The target was a GNAT-family acetyltransferase from Vibrio.

Target sequence: MLIRTEAPADILFIKQLLSSIFSSSEEVSLVTTLRENGRRTLSLVACTDEGEKIGYIMFSPLIVNGEDSHWQVISLVCIDEQYRGQGLATQLVKEGLNSLIEFGYPGCVVADNSSFWQKLGFRHVTLDFSKKLQIFSFNEQPFPQGDLSFGDEFDGLALAQMR

Starting nanobody, numbered sequentially along the chain: QVQLQESGGGLVQAGGSLRLSCAASGSIDDDFIMGWYRQAPGKQRELLASIFWGGATYYADSVKDRFTISRDNAKNTVYLQINSLKPEDTAVYYCNSRYFDDSEGPLDYWGQGTQVTVSS

The two are predicted to dock like this:
């Protein structure tokens, strides 16, 4: 498996991948509007040796009190159903987090309560009383306080976008 | 369960160097996040350097370009090379590992610390 940054030529294949994994068009729309709005911080594709696109992850900025916090949201992560159960989602997320760390981002947030994220260093936000958020501070940077938003692109969507 | 043992501290003249080692009793690999911290008397413990999965590293601004973290998984050891030492680097230096255990959840392991004293 090869993990690399998304290129413009991947967009059609990513749309096809998302459509095959998700029963709704909402995930394709989310990814498309984040690209169009310039709010894609980083996106990676996972490929087979034959070039088949089998996984995708996108990161976008977390907004706090109406301002860019520089923290990043895992907007969506997915693996083709035929390739699940092999640790590929973990590898894809680790590559994305490594890239964010190398570029100096302070941390990452995901709207998912599952233990999958805890293995990667995520922890529940205890002071916020939110049961849906987990955060990972890369350099012990404090999680920003205030009114959190993932951005208008997420309006009306479920916050957990992992498949 | 992992036990961590730091070594390599000591008394050193300003401008000198030390190599701190952190030996682990259990296997440490790329699934562990390893870090070095220090605490001077009367101060809060501060993060100096971390090494993540795939080798991504972080350094605090106060030590950037003078300190280097590295990991040797075959030896179950993490190193901190500390160069161009200044009297303000005097502190107890701690090794930390972080791992998620399926049974017990997130686990942090700390060593006992090694003293670094920098004389002018």
């Amino acid at each position: 498996m090869l993990i690399r940054t998304e290129a413009p030529a991947d967009i059609l294949f990513i749309k096809q991948l998302l459509s095959s994994i998700f029963s709704s068009s909402e995930e394709v729309s989310l990814v498309t509007t984040l690209r169009e709005n310039g709010r894609r911080t980083l996106s990676l594709v996972a490929c087979t040796d034959e070039g088949e696109k089998i996984g995708y992850i996108m990161f976008s900025p977390l907004i706090v009190n109406g301002e860019d916090s520089h923290w990043q949201v895992i907007s969506l992560v997915c693996i083709d159903e035929q390739y699940r159960g092999q640790g590929l989602a973990t590898q894809l997320v680790k590559e994305g987090l490594n890239s964010l760390i190398e570029f100096g981002y302070p941390g990452c947030v995901v709207a998912d309560n599952s233990s999958f994220w805890q293995k990667l260093g995520f922890r529940h936000v205890t002071l916020d009383f939110s049961k849906k958020l987990q955060i990972f501070s890369f350099n012990e940077q404090p999680f920003p306080q205030g009114d959190l938003s993932f951005g208008d692109e997420f309006d009306g969507l479920a916050l957990a976008q992992m498949r | 369960q992992v036990q961590l043992q730091e070594s390599g501290g000591g008394l050193v003249q300003a401008g000198g160097s030390l190599r701190l080692s952190c030996a682990a009793s259990g296997s440490i690999d790329d699934d562990f996040i390893m870090g070095w911290y220090r605490q001077a008397p009367g101060k809060q413990r501060e993060l100096l350097a971390s090494i993540f999965w795939g080798g991504a590293t972080y350094y605090a601004d106060s030590v950037k370009d003078r300190f280097t973290i590295s990991r040797d998984n075959a030896k179950n050891t993490v190193y901190l090379q500390i160069n161009s030492l200044k009297p303000e680097d005097t502190a107890v230096y701690y090794c930390n590992s972080r791992y998620f255990d399926d049974s017990e959840g997130p686990l942090d392991y700390w060593g006992q610390g090694t003293q670094v004293t920098v004389s002018s």

All structures and changes in binding described here were predicted by computation, not measured.

Step 1 made F52N in the binder's CDR2, where the phenylalanine had rested against target I101, F136 and F138. The variant ranked far lower than the starting design, which remained the running best. No reliable binding pose emerged. A small polar amide was probably a poor substitute for an aromatic ring on this hydrophobic patch.

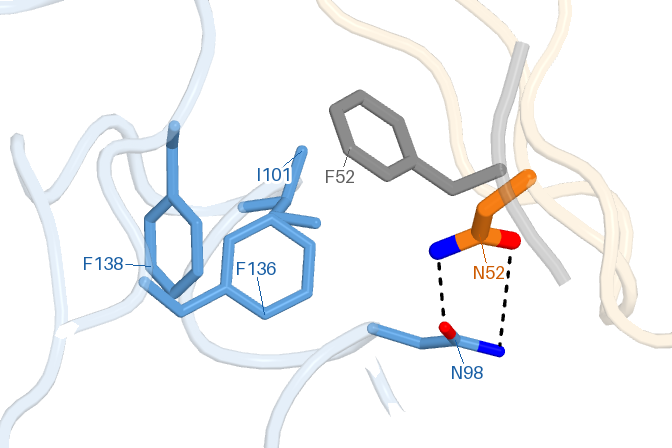
F52N beside target N98, I101, F136 and F138, with the old side chain gray, the new one orange and target residues blue. The close-ups each come from a single predicted structure, whose polar contacts are dashed; some don't hold up in repeat predictions, and the text doesn't count them.

Step 2 combined R98A and P106L in CDR3. Binder R98 had sat near the like charge of target R123, and P106 had leaned on that same arginine. The modelled interface deteriorated sharply, and neither mutation was kept. The binder could no longer be placed with confidence. Any relief of charge repulsion was apparently outweighed, though the two mutations were not separated.

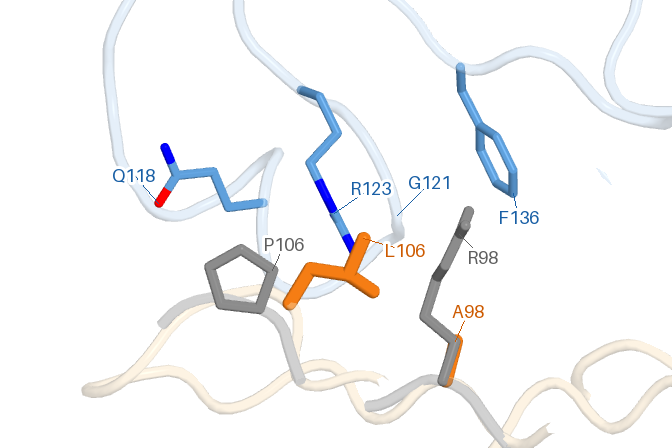
R98A and P106L overlaid on the earlier pose, with target Q118, G121, R123 and F136.

Step 3 paired I33L in CDR1 with R98W. Binder I33 had only grazed target F136, while R98 lay near target R123. This design was expected to be a much weaker binder and was dropped. Its pose was uncertain. Having now been replaced in two unfavorable variants, binder R98 may have been supporting the shape of CDR3, but each had carried another mutation too.

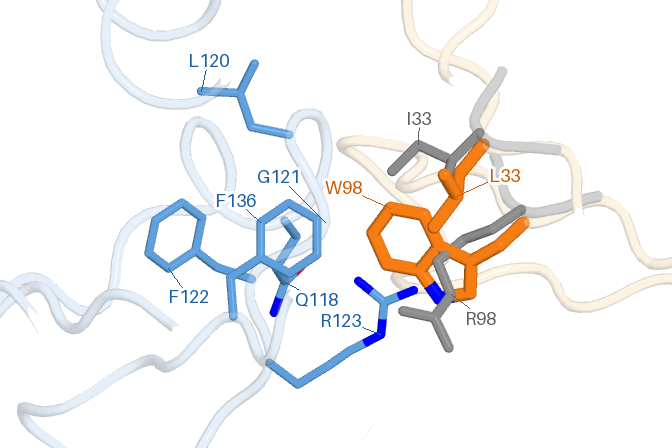
I33L and R98W overlaid on the earlier pose, with target residues including Q118, R123 and F136.

Step 4 introduced F52W and G105W. Binder F52 had covered target I101, F136 and F138, whereas G105 in CDR3 had no lasting contact. The pair ranked higher and became the running best.

W52 kept the hydrophobic contacts and also reached target N139, forming a hydrogen bond with it. W105 merely brushed target R123. Nearby, binder W53 traded its backbone hydrogen bond to target N98 for a bond to the backbone of target K94, and the backbones of binder G54 and A56 engaged N98. Binder Y37 and L47 lost their packing against target E140. An indole offers both a broad nonpolar face and an NH donor, which plausibly suited a hydrophobic patch with a polar rim, although W105 may have shared the credit.

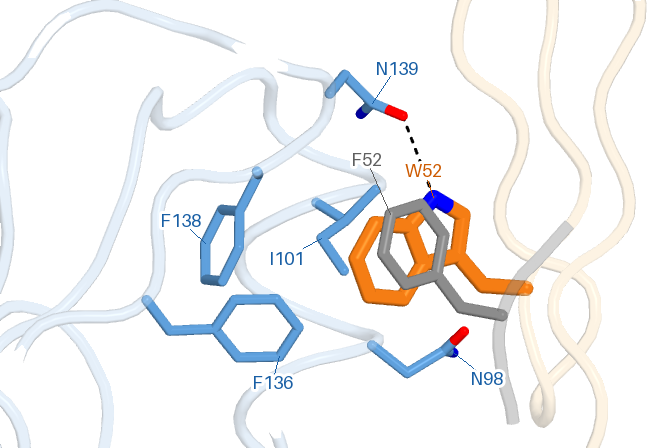
F52W among target N98, I101, F136, F138 and N139.

Step 5 tested G54S with S103Q. The backbone of binder G54 had hydrogen-bonded to target N98, and S103 had lightly touched target R123. The ranking fell steeply, leaving the running best unchanged. There was no dependable pose to inspect. Glycine allows backbone angles that other residues resist, so serine may have distorted the CDR2 turn, but the longer glutamine could also have interfered.

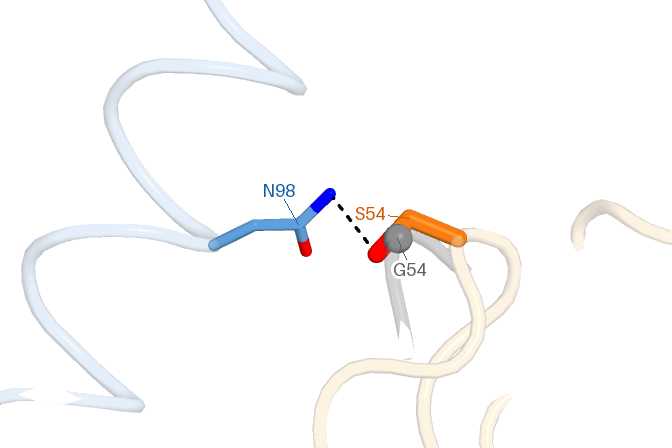
G54S next to target N98.

Step 6 made M34A in CDR1 together with P106L. Binder M34 had no steady partner on the target, and P106 by then only skimmed target R123. The modelled interface improved, and both mutations were carried forward.

L106 nestled against target L120 and formed a backbone-to-backbone hydrogen bond with target K119. Binder F100 gained contact with target K94 while leaving target G121 and F136. Replacing proline frees a backbone NH, and leucine provides a longer nonpolar side chain, so both features may have helped. P106L had also been part of step 2, which suggested that its effect depended on the surrounding sequence or that R98A had caused that loss. An indirect contribution from M34A remained possible.

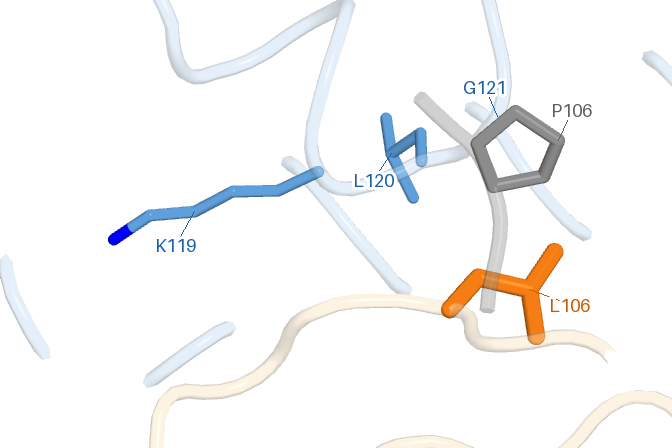
P106L with target K119, L120 and G121, the old binder overlaid on the new pose.

Step 7 was the single mutation W105Y. In the running best, this binder tryptophan had settled against target Q118 and K119. The tyrosine variant was expected to bind far more weakly and was set aside. It gave no trustworthy pose. The larger indole probably covered the aliphatic stretches of those target side chains in a way that a phenol ring could not.

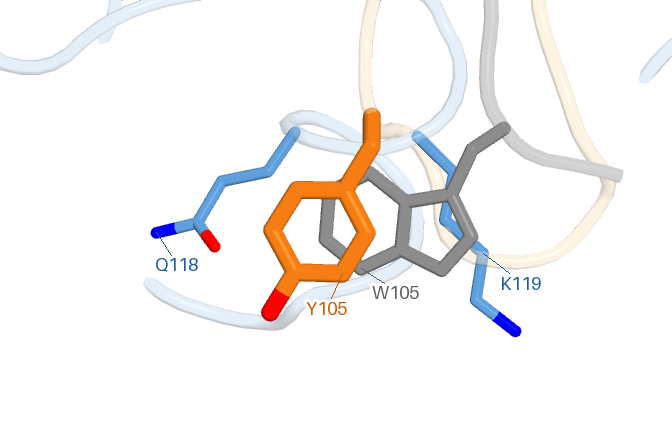
W105Y overlaid on the earlier pose, beside target Q118 and K119.

Step 8 made D102E at a CDR3 position with no persistent target contact. The design ranked about the same, so the running best kept D102. E102 found no partner either, and binder A56 lost its packing against target I101. Lengthening this side chain while preserving its charge seemed to matter little.

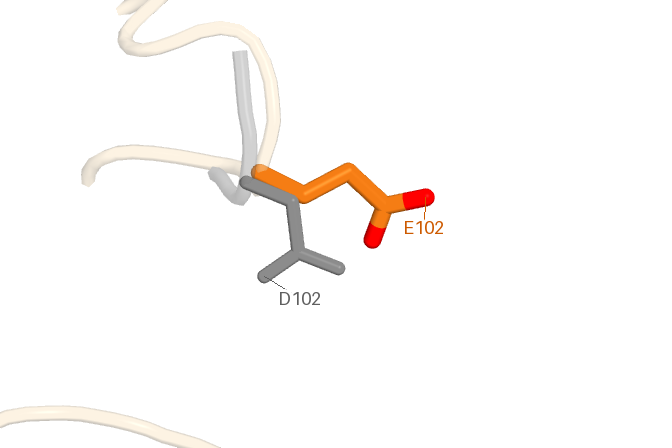
D102E, with no target residue close enough to be drawn.

Step 9 brought together G54I, A56D and L106F. Binder G54 had bonded through its backbone to target N98, A56 had lain against target I101 and E102, and L106 had engaged target K119 and L120. The variant ranked far lower and was discarded. With the pose unresolved, each mutation was a candidate cause: isoleucine could have strained the turn, aspartate could have repelled target E102, and phenylalanine could have crowded the leucine's site.

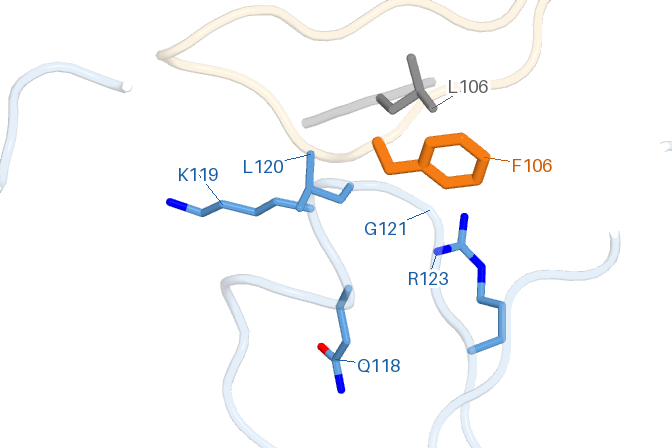
L106F overlaid on the earlier pose, with target Q118, K119, L120, G121 and R123.

Step 10 combined W52F with L106F. Binder W52 had spanned target I101, F136 and F138 and bonded to N139, while L106 had contacted target L120 and the K119 backbone. A much weaker binder was predicted, and the running best stood. No convincing complex formed in the model. Phenylalanine at position 52 lacked the indole's hydrogen-bond donor, a plausible cost, though L106F may have added its own.

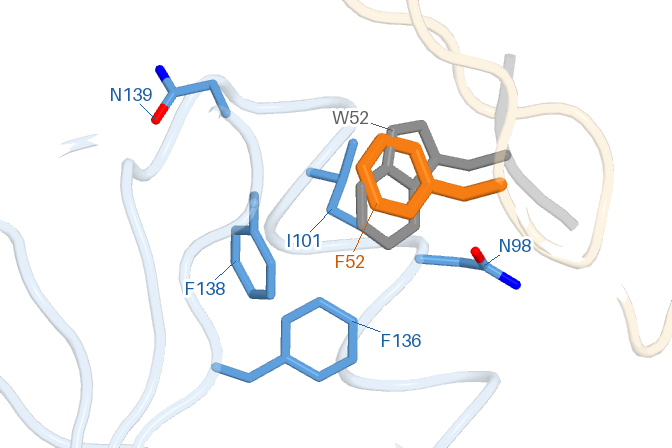
W52F with target N98, I101, F136, F138 and N139.

Step 11 applied W52F and W105G, restoring the starting residues. The binder's tryptophans had lain on the target's patch around I101 and on its Q118 and K119, respectively. The modelled interface deteriorated severely, so both tryptophans stayed. The variant had no well-defined pose. This agreed with step 4 and suggested that the design relied on at least one of the large rings.

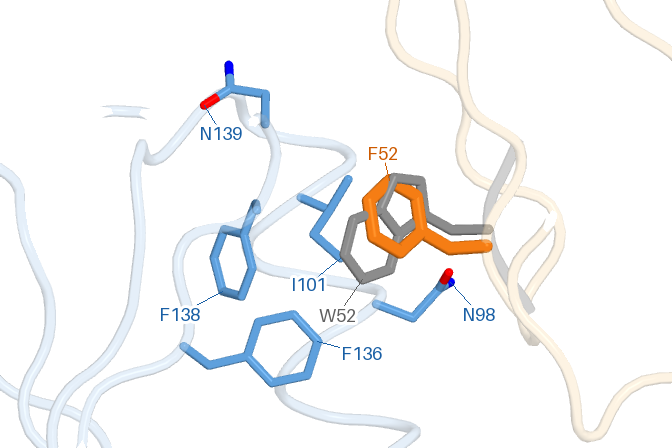
W52F shown against target N98, I101, F136, F138 and N139.

Step 12 made A56F, R98N and L106I. Binder A56 had touched target I101 and E102, R98 had grazed target F136, and L106 had held target K119 and L120. This combination ranked far below the running best and was not kept. Its placement was unreliable. Phenylalanine may have been too large for the alanine's space, and beta-branched isoleucine may have disturbed the backbone hydrogen bond, but losing the arginine could not be ruled out.

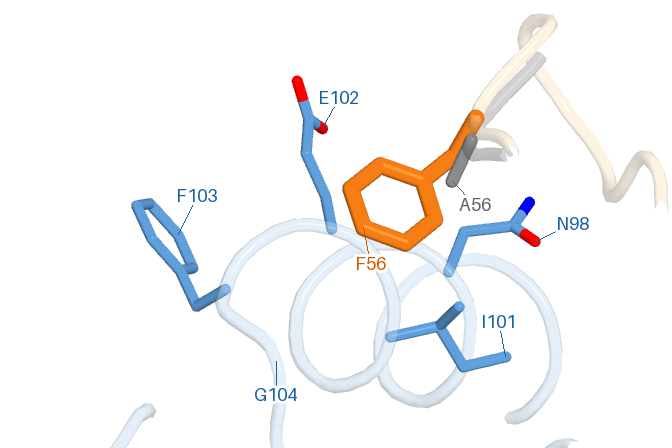
A56F overlaid on the earlier pose, with target residues including N98, I101 and E102.

Step 13 paired Y58N with R98F. Binder Y58 in CDR2 had rested on target N139, and R98 had made marginal contact with target F136. Predicted binding was much weaker, and both mutations were dropped. No pose was firm enough to interpret. Asparagine probably could not match the tyrosine's reach. Every variant replacing binder R98 had fared badly, although none had changed it alone.

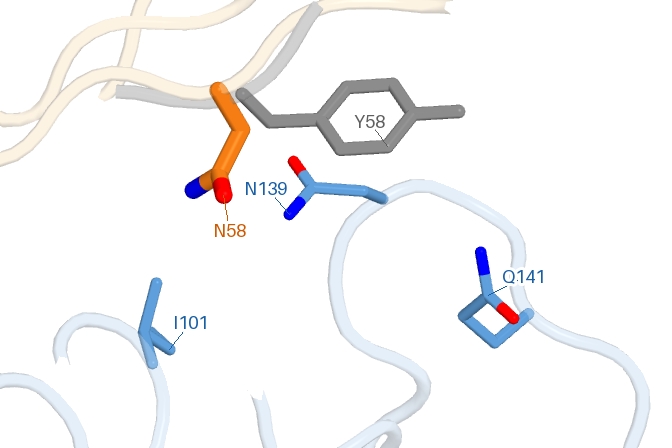
Y58N overlaid on the earlier pose, near target I101, N139 and Q141.

Step 14 introduced D29S in CDR1 with D102E and S103D in CDR3. Binder D29 and D102 had no stable contacts, and S103 had just reached target K119. The design was expected to be a stronger binder and became the running best.

D103 hydrogen-bonded through its backbone to target K119, while S29 and E102 remained without steady partners. An acidic residue near that lysine may have helped position the loop, though no salt bridge appeared. D102E alone had been neutral, which pointed toward S103D or D29S without distinguishing them.

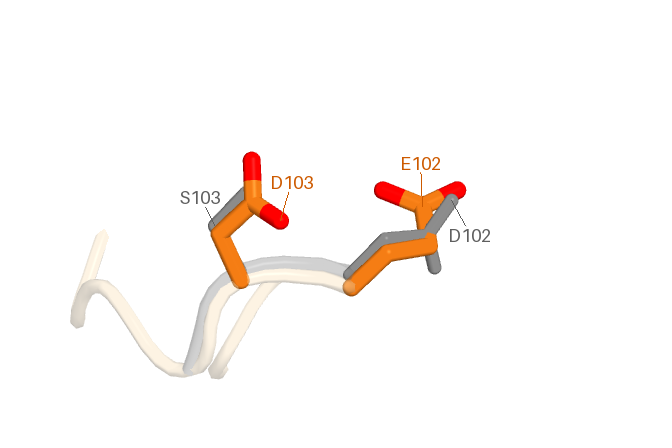
S103D and D102E, with no target residue close enough to be drawn.

Step 15 tested W52Y and E104Y. Binder W52 had covered target I101, F136, F138 and N139, while E104 had glanced off target K119. The variant ranked much lower, and the running best was retained.

Y52 still touched target I101 and hydrogen-bonded to N139, including its backbone, but lost F136 and F138. Binder W53 picked up target F136, Y104 scarcely met target K119, and D103 lost its bond to that lysine. Extra hydrogen bonding apparently did not compensate for reduced aromatic packing, although removing the negative charge at binder position 104 may also have hurt.

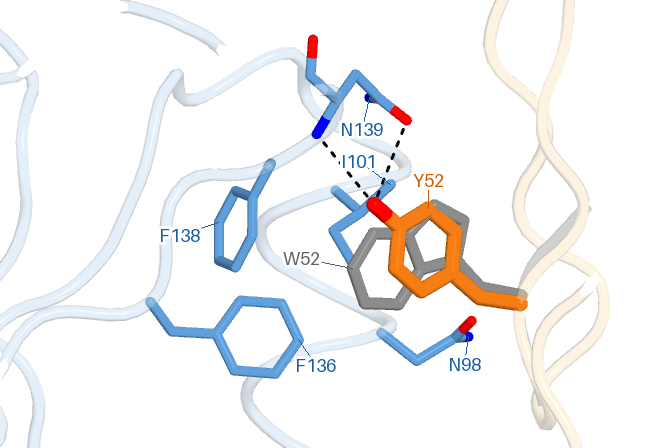
W52Y among target N98, I101, F136, F138 and N139.

Step 16 combined I33T and G55E. Binder I33 had brushed target F136, and the G55 backbone had hydrogen-bonded to target N98. The modelled interface deteriorated, and neither mutation was adopted. T33 had no consistent contact, E55 only grazed target N98, and binder W53 lost its bond to the backbone of target K94. The lost bonds suggested that the CDR2 turn needed glycine here, with a possible further cost from I33T.

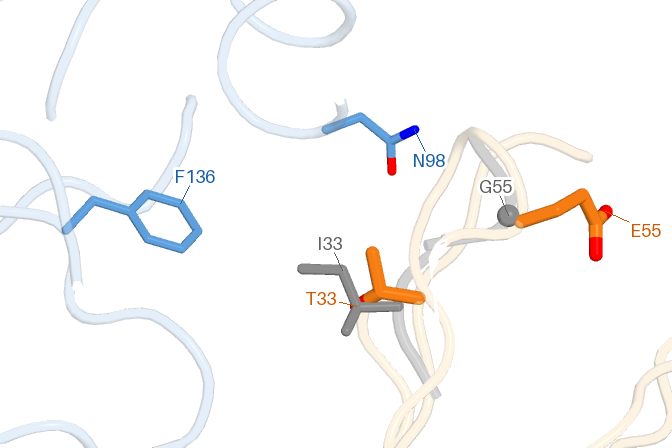
G55E and I33T with target N98 and F136.

Step 17 made D108P near the end of CDR3, where the aspartate had no regular contact with the target. It ranked higher and became the running best. P108 had no such contact either, so the contacts did not explain the gain. Proline may have stiffened the loop in a favorable shape.

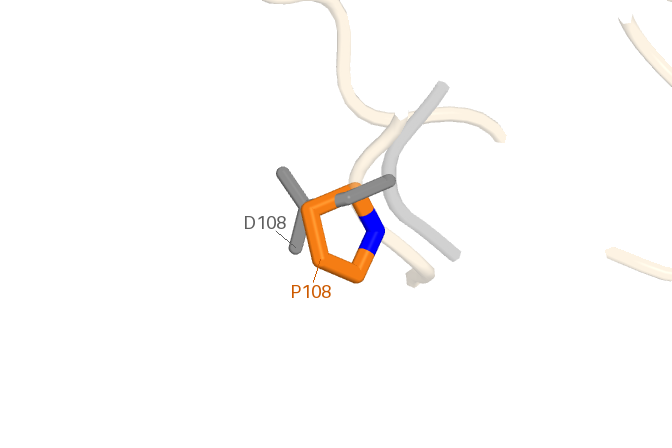
D108P, with no target residue near enough to be drawn.

The design from step 17 was the best overall, carrying D29S, M34A, F52W, D102E, S103D, G105W, P106L and D108P. It ranked far higher than the start, and its interface was predicted with confidence.

Final sequence: QVQLQESGGGLVQAGGSLRLSCAASGSISDDFIAGWYRQAPGKQRELLASIWWGGATYYADSVKDRFTISRDNAKNTVYLQINSLKPEDTAVYYCNSRYFDEDEWLLPYWGQGTQVTVSS

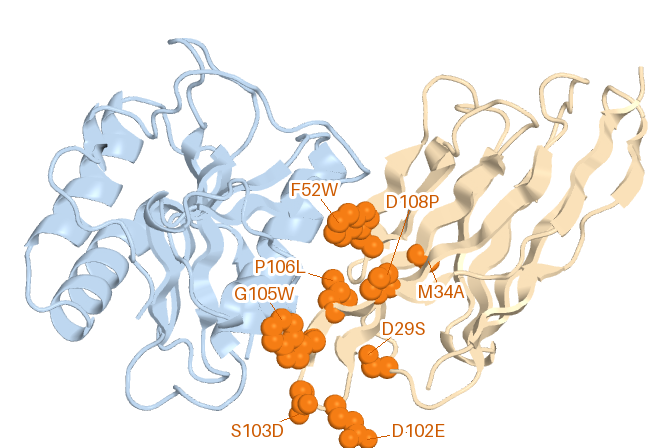
The final complex, with the target pale blue, the binder pale orange and side chains that differ from the start as orange spheres.

The predictions favored a binder with large aromatic residues around a compact CDR2 turn. Binder W52 covered target I101, F136 and F138 and bonded to N139, W53 lay against target K94 and L97, and Y58 rested on target N139. Between them, the binder's small G54, G55 and A56 offered their backbones to target N98. In CDR3, the preferred arrangement put W105 on target Q118 and K119, L106 on target L120, and F100 on target K94 and L120, with the D103 and L106 backbones bonding to target K119. Around the edges, binder D31 formed a salt bridge with target K94, while Y37, L47 and S50 engaged the target's N139–E140 loop.

The clearest things to avoid were a small polar residue at binder position 52 and a smaller ring at 105. On the less direct evidence of combined mutations, the predictions also disfavored replacing the CDR2 glycines, adding bulk or charge at 56, exchanging L106 for phenylalanine or isoleucine, and altering the binder's I33, Y58 or R98.